How does a small helical protein hold on to a surface where greasy side chains lie right beside charged ones? Covering the nonpolar groups is favorable, but any charge or backbone group that loses its water needs a new partner. That was the problem posed by our target, a gammaproteobacterial member of the formamidopyrimidine-DNA glycosylase N-terminal domain superfamily, at a site made of loops, strands and short helices.

This was the target's sequence: MPELPEVETTRRGVEPHVKDQRVKRLLVREGRLRWPIPPDLPGLLQGQRIERVERRAKYLLFHTAAGALLVHLGMSGSLRLVPPSQQPARHDHFDIELAGGNVLRYNDPRRFGCCLWVAHGESHALLENLGP

And this was the starting minibinder, 66 residues long: QSEEERVDLAVKILMGNRTAVQDRKQRKEMIAMFAQLFGADYKKVEKGFNKELKKAEAEEAKRKSQ

Here is the predicted structure of the unmutated complex.
């Protein structure tokens, strides 16, 4: 089970490979986690540059100008950098494809983790009552 | 940052993830998570989120009727 030191190790290991990278695509293979991955999340993340990776308690936040991707590893979750040629395995839930060619891959056999969006103030994509 | 401001931020973020909230248990768990993440009172966040959901549903209904 990922504890706080293990989550910090993940943050430290991932950040050098994703910082300042533009997200080419968020590919959701299996959306069922603690909450379903929001269907509009791929569109919100696509094209965003990851500015930094923050840890708050056991949550990871991938910050962009438009908001942050919120990831929690739950009981069995892991994030790994893989080459794009590596075939997905059982329990691989989603891929963050980076412009530099690497893929950040999330695996969670128990599905207790999460993948959600934390919008910064002026985002209108999820607040239809603000309109264009 | 006052608690009121943290509540408002948590509510805004919950609204951004409302499509992932499919039943009462999932709703309560997500409210609890964001309340904890932003250091805000659960009941205040829950009340604010429910208010914003109701408002958004009314606006969507009005837009669709046009």

The binder's first helix lay against target residues L116 to V118, while its second ran past the target's R34 and W35 toward Y59 and L70. All the structures and binding effects here were computed, not measured. At each step, a script made one replacement in the current lead, meaning the best design up to that point.

## Step 1: position 29

With E to D at position 29 in place, the binder appeared in the model to outbind the starting design. The glutamate, on the second helix, had simply rested against the target's W35. Aspartate kept that contact and added a salt bridge to the target's R34, presumably because the shorter chain placed the charge better. Elsewhere, the binder's L37 reached target L130, while its Q26 lost a hydrogen bond to the R34 backbone and its M33 left target L70. This became the current lead.

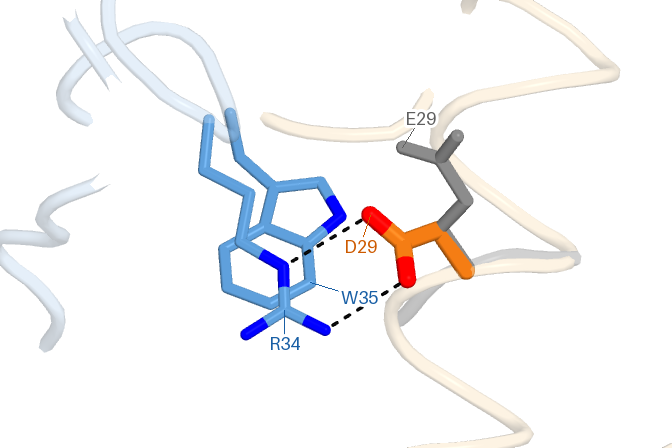
E to D at position 29 beside target R34 and W35, with the old binder laid onto the new pose, the old side chain gray, the new one orange and target residues blue. These views use one predicted model apiece and draw its polar contacts as dashes; only those that persist from model to model count as bonds in the text.

## Step 2: position 38

The variant with F to L at position 38 was predicted to gain affinity, and it was carried forward. Both side chains reached from the second helix to the target's L126 and N129, so the contacts alone did not explain the gain. Perhaps the smaller leucine fitted against that target helix more easily than a rigid ring.

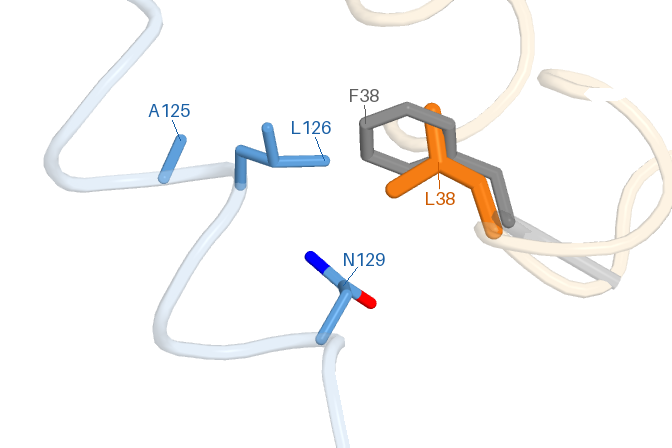
F to L at position 38, with target A125, L126 and N129.

## Step 3: position 29

With D to E at position 29, the modelled binder gripped the target worse than the current lead. Restoring glutamate preserved the contact with target W35 but gave up the salt bridge to R34. Since both side chains were acidic, the difference probably lay in where the charge sat. Aspartate stayed.

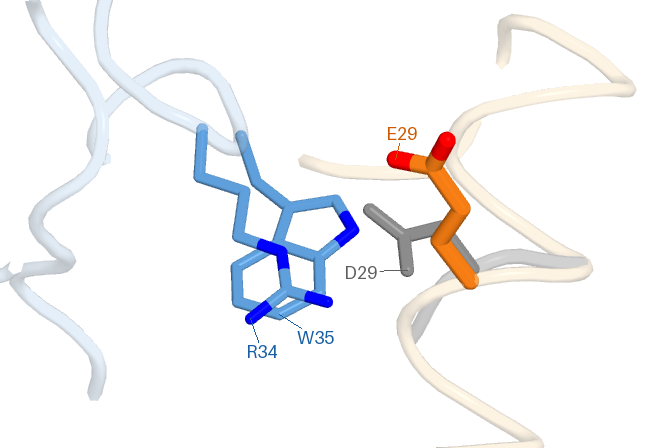
D to E at position 29, with target R34 and W35.

## Step 4: position 34

The model suggested that F to A at position 34 left affinity lower than before. The phenylalanine had extended from the second helix onto the target's strand residues L70 and L116, whereas alanine touched only W35. The binder's L9, L14 and N17 found new contacts, but its I13 lost target V118 and E122. That rearrangement apparently could not make up for the missing ring.

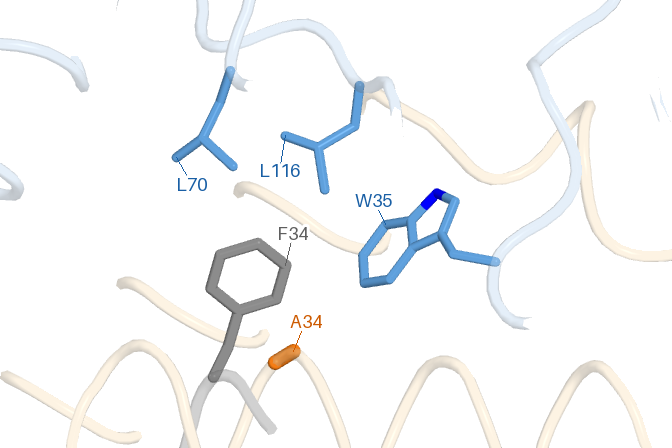
F to A at position 34, with target W35, L70 and L116.

## Step 5: position 29

With D to H at position 29 in place, the binder appeared in the prediction to fall far short of the current lead. Histidine still lay against the target's W35, but the salt bridge to R34 disappeared. A mostly neutral ring was probably a poor substitute for a carboxylate next to arginine.

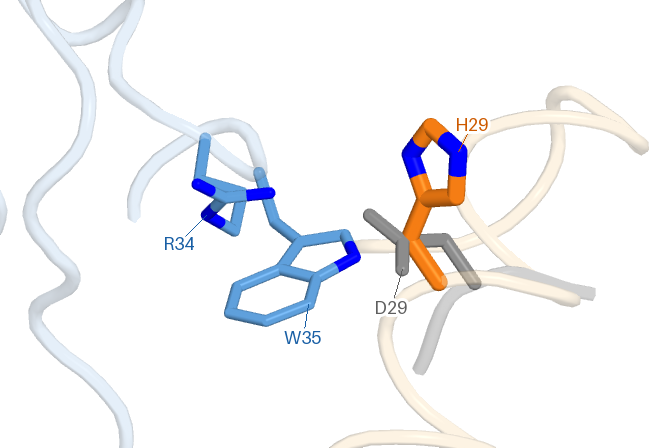
D to H at position 29, near target R34 and W35.

## Step 6: position 29

The variant with D to V at position 29 was predicted to lose a great deal of affinity. Valine touched both R34 and W35 on the target, but had no charge to pair with the arginine. Mere contact seemed insufficient, and valine's branching close to the backbone may also have strained the helix.

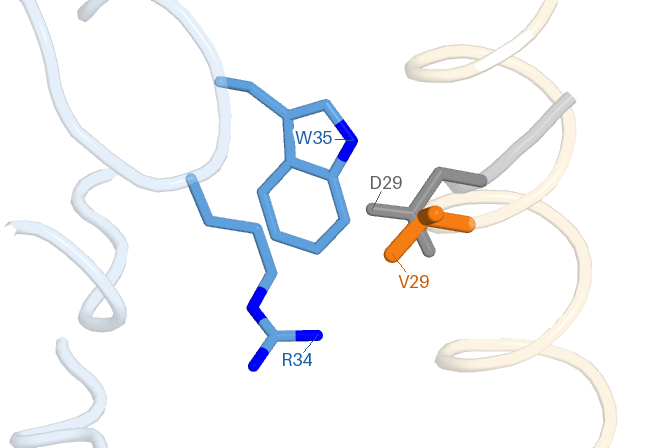
D to V at position 29, beside target R34 and W35.

## Step 7: position 26

With Y replacing Q at position 26, the modelled binder gripped the target better. The glutamine, on the second helix, had lain against target W35 and P36, with its own backbone hydrogen-bonded to W35. Tyrosine kept all of this and also leaned on R34, while the binder's T19 gained contact with target D40. A broad, flat ring plausibly covered this target loop more fully. The variant became the current lead, now carrying Y26, D29 and L38.

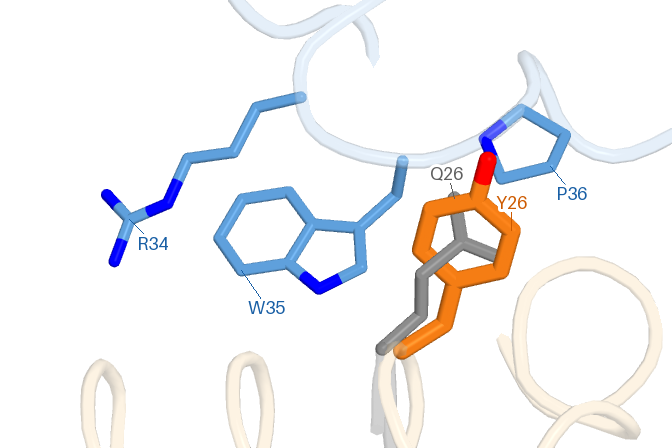
Q to Y at position 26, with target R34, W35 and P36.

## Step 8: position 13

The model suggested that I to Y at position 13 left affinity far lower than before. Isoleucine, on the first helix, had nestled among the target's V118, E122 and L126, and tyrosine retained only V118. The whole binder shifted, its L9 leaving target E122 and A125 and its Q1 losing a hydrogen bond to N129. Although the second helix picked up contacts, the ring was probably too large for this niche.

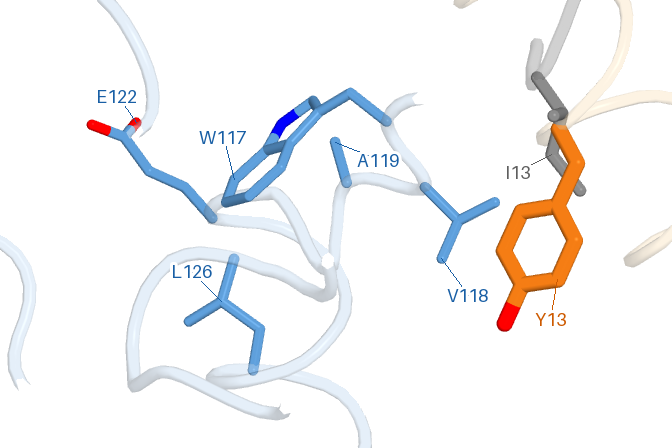
I to Y at position 13, with target residues including V118, E122 and L126.

## Step 9: position 30

With M to D at position 30 in place, the binder was predicted to underperform the current lead by a wide margin. Methionine had stretched from the second helix to the target's W35 and L116. The variant could not be placed reliably, so its contacts were unknown. The likely trouble was burying a charge between nonpolar side chains.

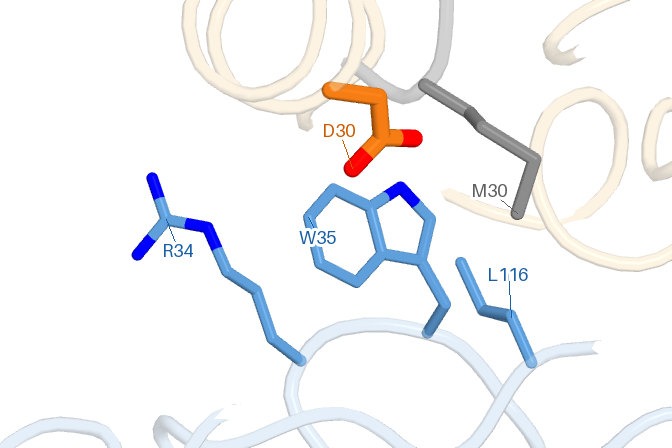
M to D at position 30, with target R34, W35 and L116.

## Step 10: position 17

The variant with N to P at position 17 was expected to lose much of its affinity. Asparagine, on the first helix, had touched target L116 and W117 and hydrogen-bonded to the W117 backbone. With proline, no trustworthy binding arrangement emerged. Proline cannot donate a hydrogen bond and tends to break helices, and either property could have mattered.

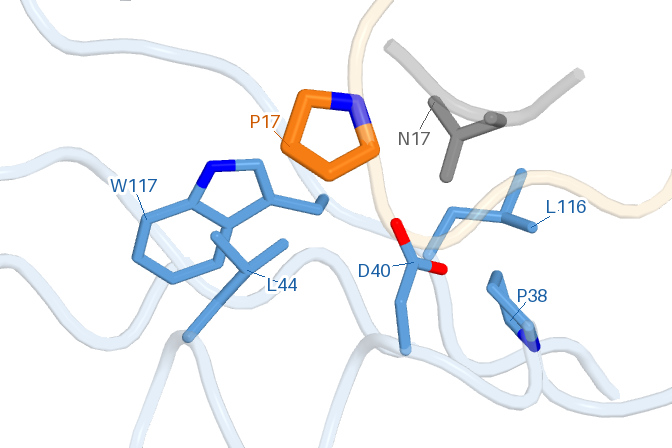
N to P at position 17, laid onto the earlier design's pose, near target P38, L116 and W117.

## Step 11: position 21

With V to K at position 21, the modelled binder gripped the target far worse. The valine, in the loop between the helices, had only grazed target W35, and lysine found no lasting partner. Yet despite some new contacts along the second helix, the binder's N17 lost both target L116 and its bond to the W117 backbone, and Q1 let go of target N129. The effect seemed indirect, as though valine had helped set how the helices sat together.

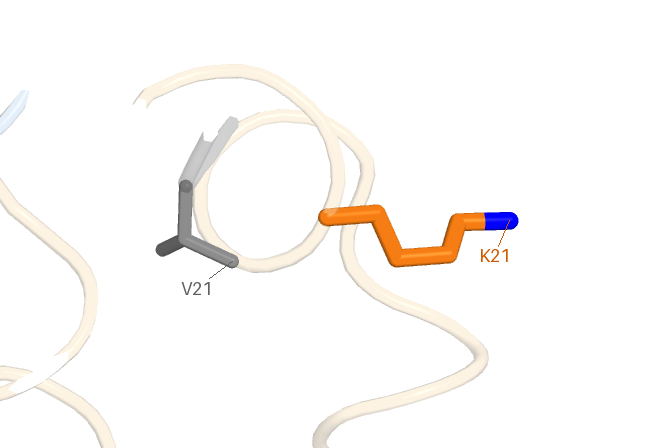
V to K at position 21, with the old binder laid onto the new pose and no target residue near enough to draw.

## Step 12: position 41

The model suggested that D to E at position 41 left affinity about where it was. Neither side chain in this binder loop made persistent contact with the target, so a little extra length with the same charge presumably had little to disturb. The current lead kept its aspartate.

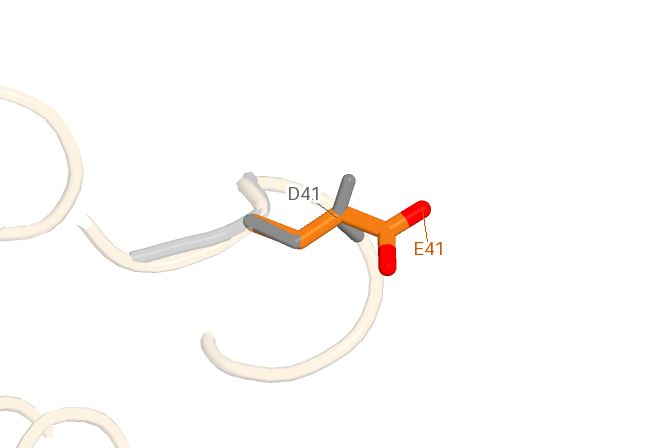
D to E at position 41, with no target residue near enough to draw.

## Step 13: position 29

With D to W at position 29 in place, the binder appeared in the model to trail the current lead. Tryptophan lay against target R34, without the salt bridge or the W35 contact. The binder's M33 gained target C114, but Y26 lost its backbone bond to W35, M30 lost L116 and F34 lost L70. The missing charge again fitted the decline, though the contacts did not explain why it was milder than with histidine or valine.

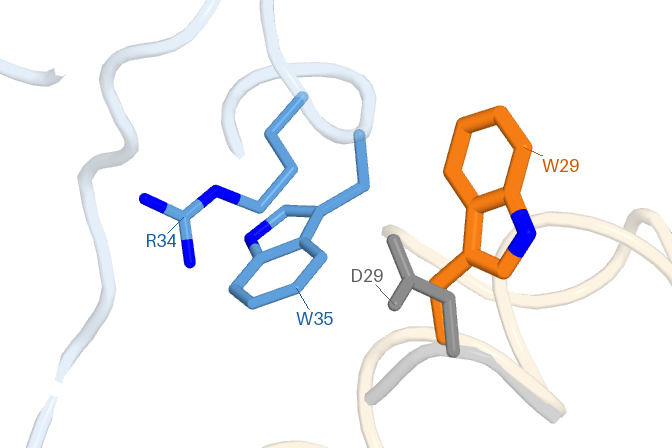
D to W at position 29, with target R34 and W35.

## Step 14: position 20

The variant with A to V at position 20 was predicted to lose affinity sharply. Alanine, at the end of the first helix, had touched only target P38, while valine reached W35 and P36 as well. But next door, the binder's T19 lost its hydrogen bond and packing with target D40, and N17 no longer rested on W117. The added bulk may have wedged those neighbors away.

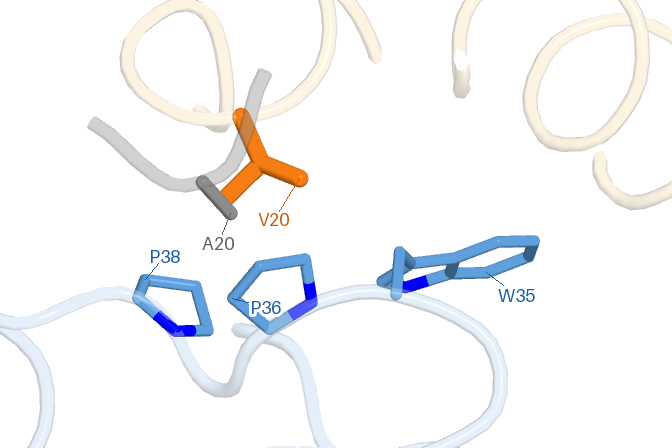
A to V at position 20, with target W35, P36 and P38.

## Step 15: position 37

With L to F at position 37, the binder's computed grip on the target weakened. Leucine, on the second helix, had spanned target Y59 and L130. Phenylalanine kept Y59 but traded L130 for R56 and L126, and farther off, the binder's Q1, N17 and T19 all gave up some contact. The larger ring perhaps nudged the binder out of its seat.

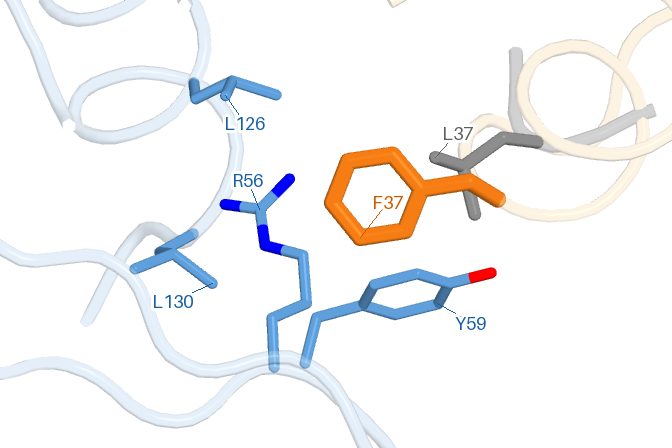
L to F at position 37, with target R56, Y59, L126 and L130.

## Step 16: position 30

The model suggested that M to F at position 30 left affinity lower than that of the current lead. Like methionine, phenylalanine touched target W35 and L116. The binder's R6, N17 and M33 even gained contacts, but Y26 lost its backbone hydrogen bond to W35. Staying nonpolar cost less than aspartate had, yet the flexible methionine seemed to suit the space better.

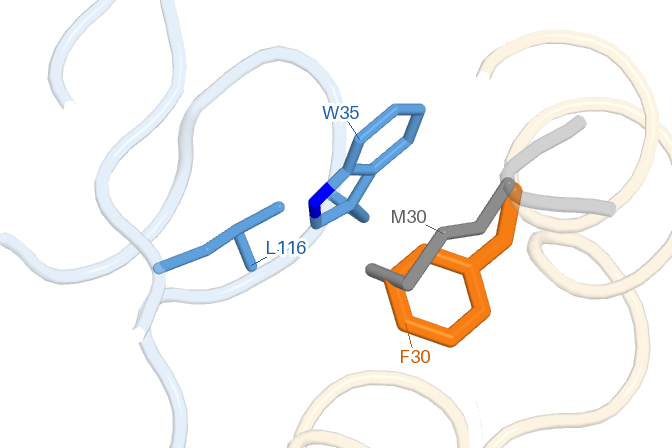
M to F at position 30, with target W35 and L116.

## Step 17: position 34

With F to E at position 34 in place, the binder was predicted to fall far behind the current lead. The ring had covered target L70 and L116, and with glutamate the model could not settle on a credible complex. Alanine had merely removed that cover, whereas glutamate also offered the leucines a charge, which probably accounted for the larger loss.

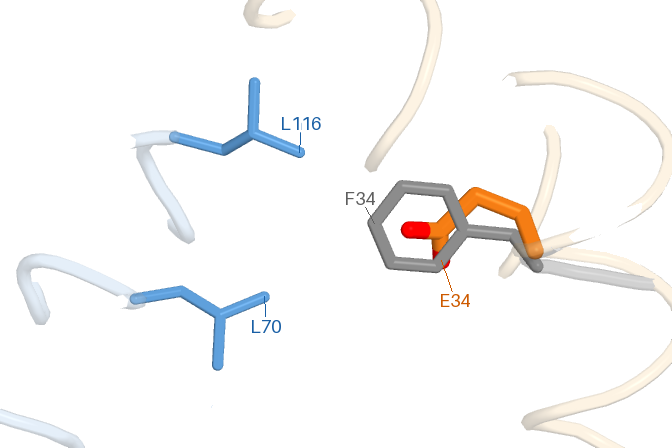
F to E at position 34, laid onto the earlier design's pose, with target L70 and L116.

## Step 18: position 17

The variant with N to E at position 17 showed a large loss of predicted affinity, and its placement was too uncertain to read contacts from. Asparagine had rested on target L116 and W117 and bonded to the W117 backbone. Glutamate's side chain, like proline, lacked a hydrogen bond donor, which hinted that this strand needed the neutral amide.

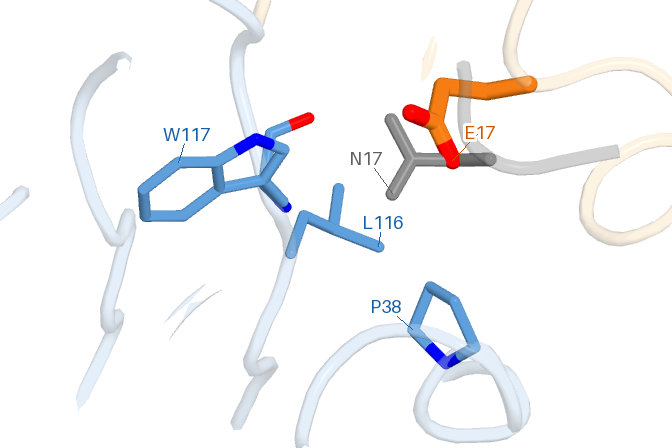
N to E at position 17, with target P38, L116 and W117.

## What the predictions favored

The best design overall came from step 7 and was predicted to bind far better than the start. It carried E to D at position 29, F to L at position 38 and Q to Y at position 26.

This was its sequence: QSEEERVDLAVKILMGNRTAVQDRKYRKDMIAMFAQLLGADYKKVEKGFNKELKKAEAEEAKRKSQ

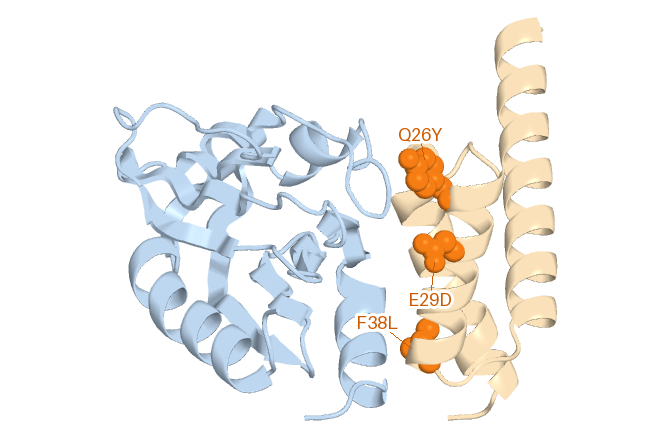
The whole final complex, with the target pale blue, the binder pale orange and side chains that differ from the start as orange spheres.

So what did this target want? The predictions favored a closely sized nonpolar core, with the binder's flexible M30 against target W35 and L116 and its aromatic F34 over L70 and L116. Around that core, at binder positions 13, 37 and 38, they preferred isoleucine or leucine to the rings tried, and at position 20, alanine to valine. At the rim, they favored tyrosine at 26 across the target's R34 to P36 loop, a short acid at 29 paired with R34, and asparagine at 17 bonded to the W117 backbone.

They argued against acids at binder positions 30 and 34, shrinking F34, proline or glutamate at 17, and lysine in place of the loop's V21. They also warned against adding bulk just to touch more of the target, when it displaced contacts that neighboring residues already made.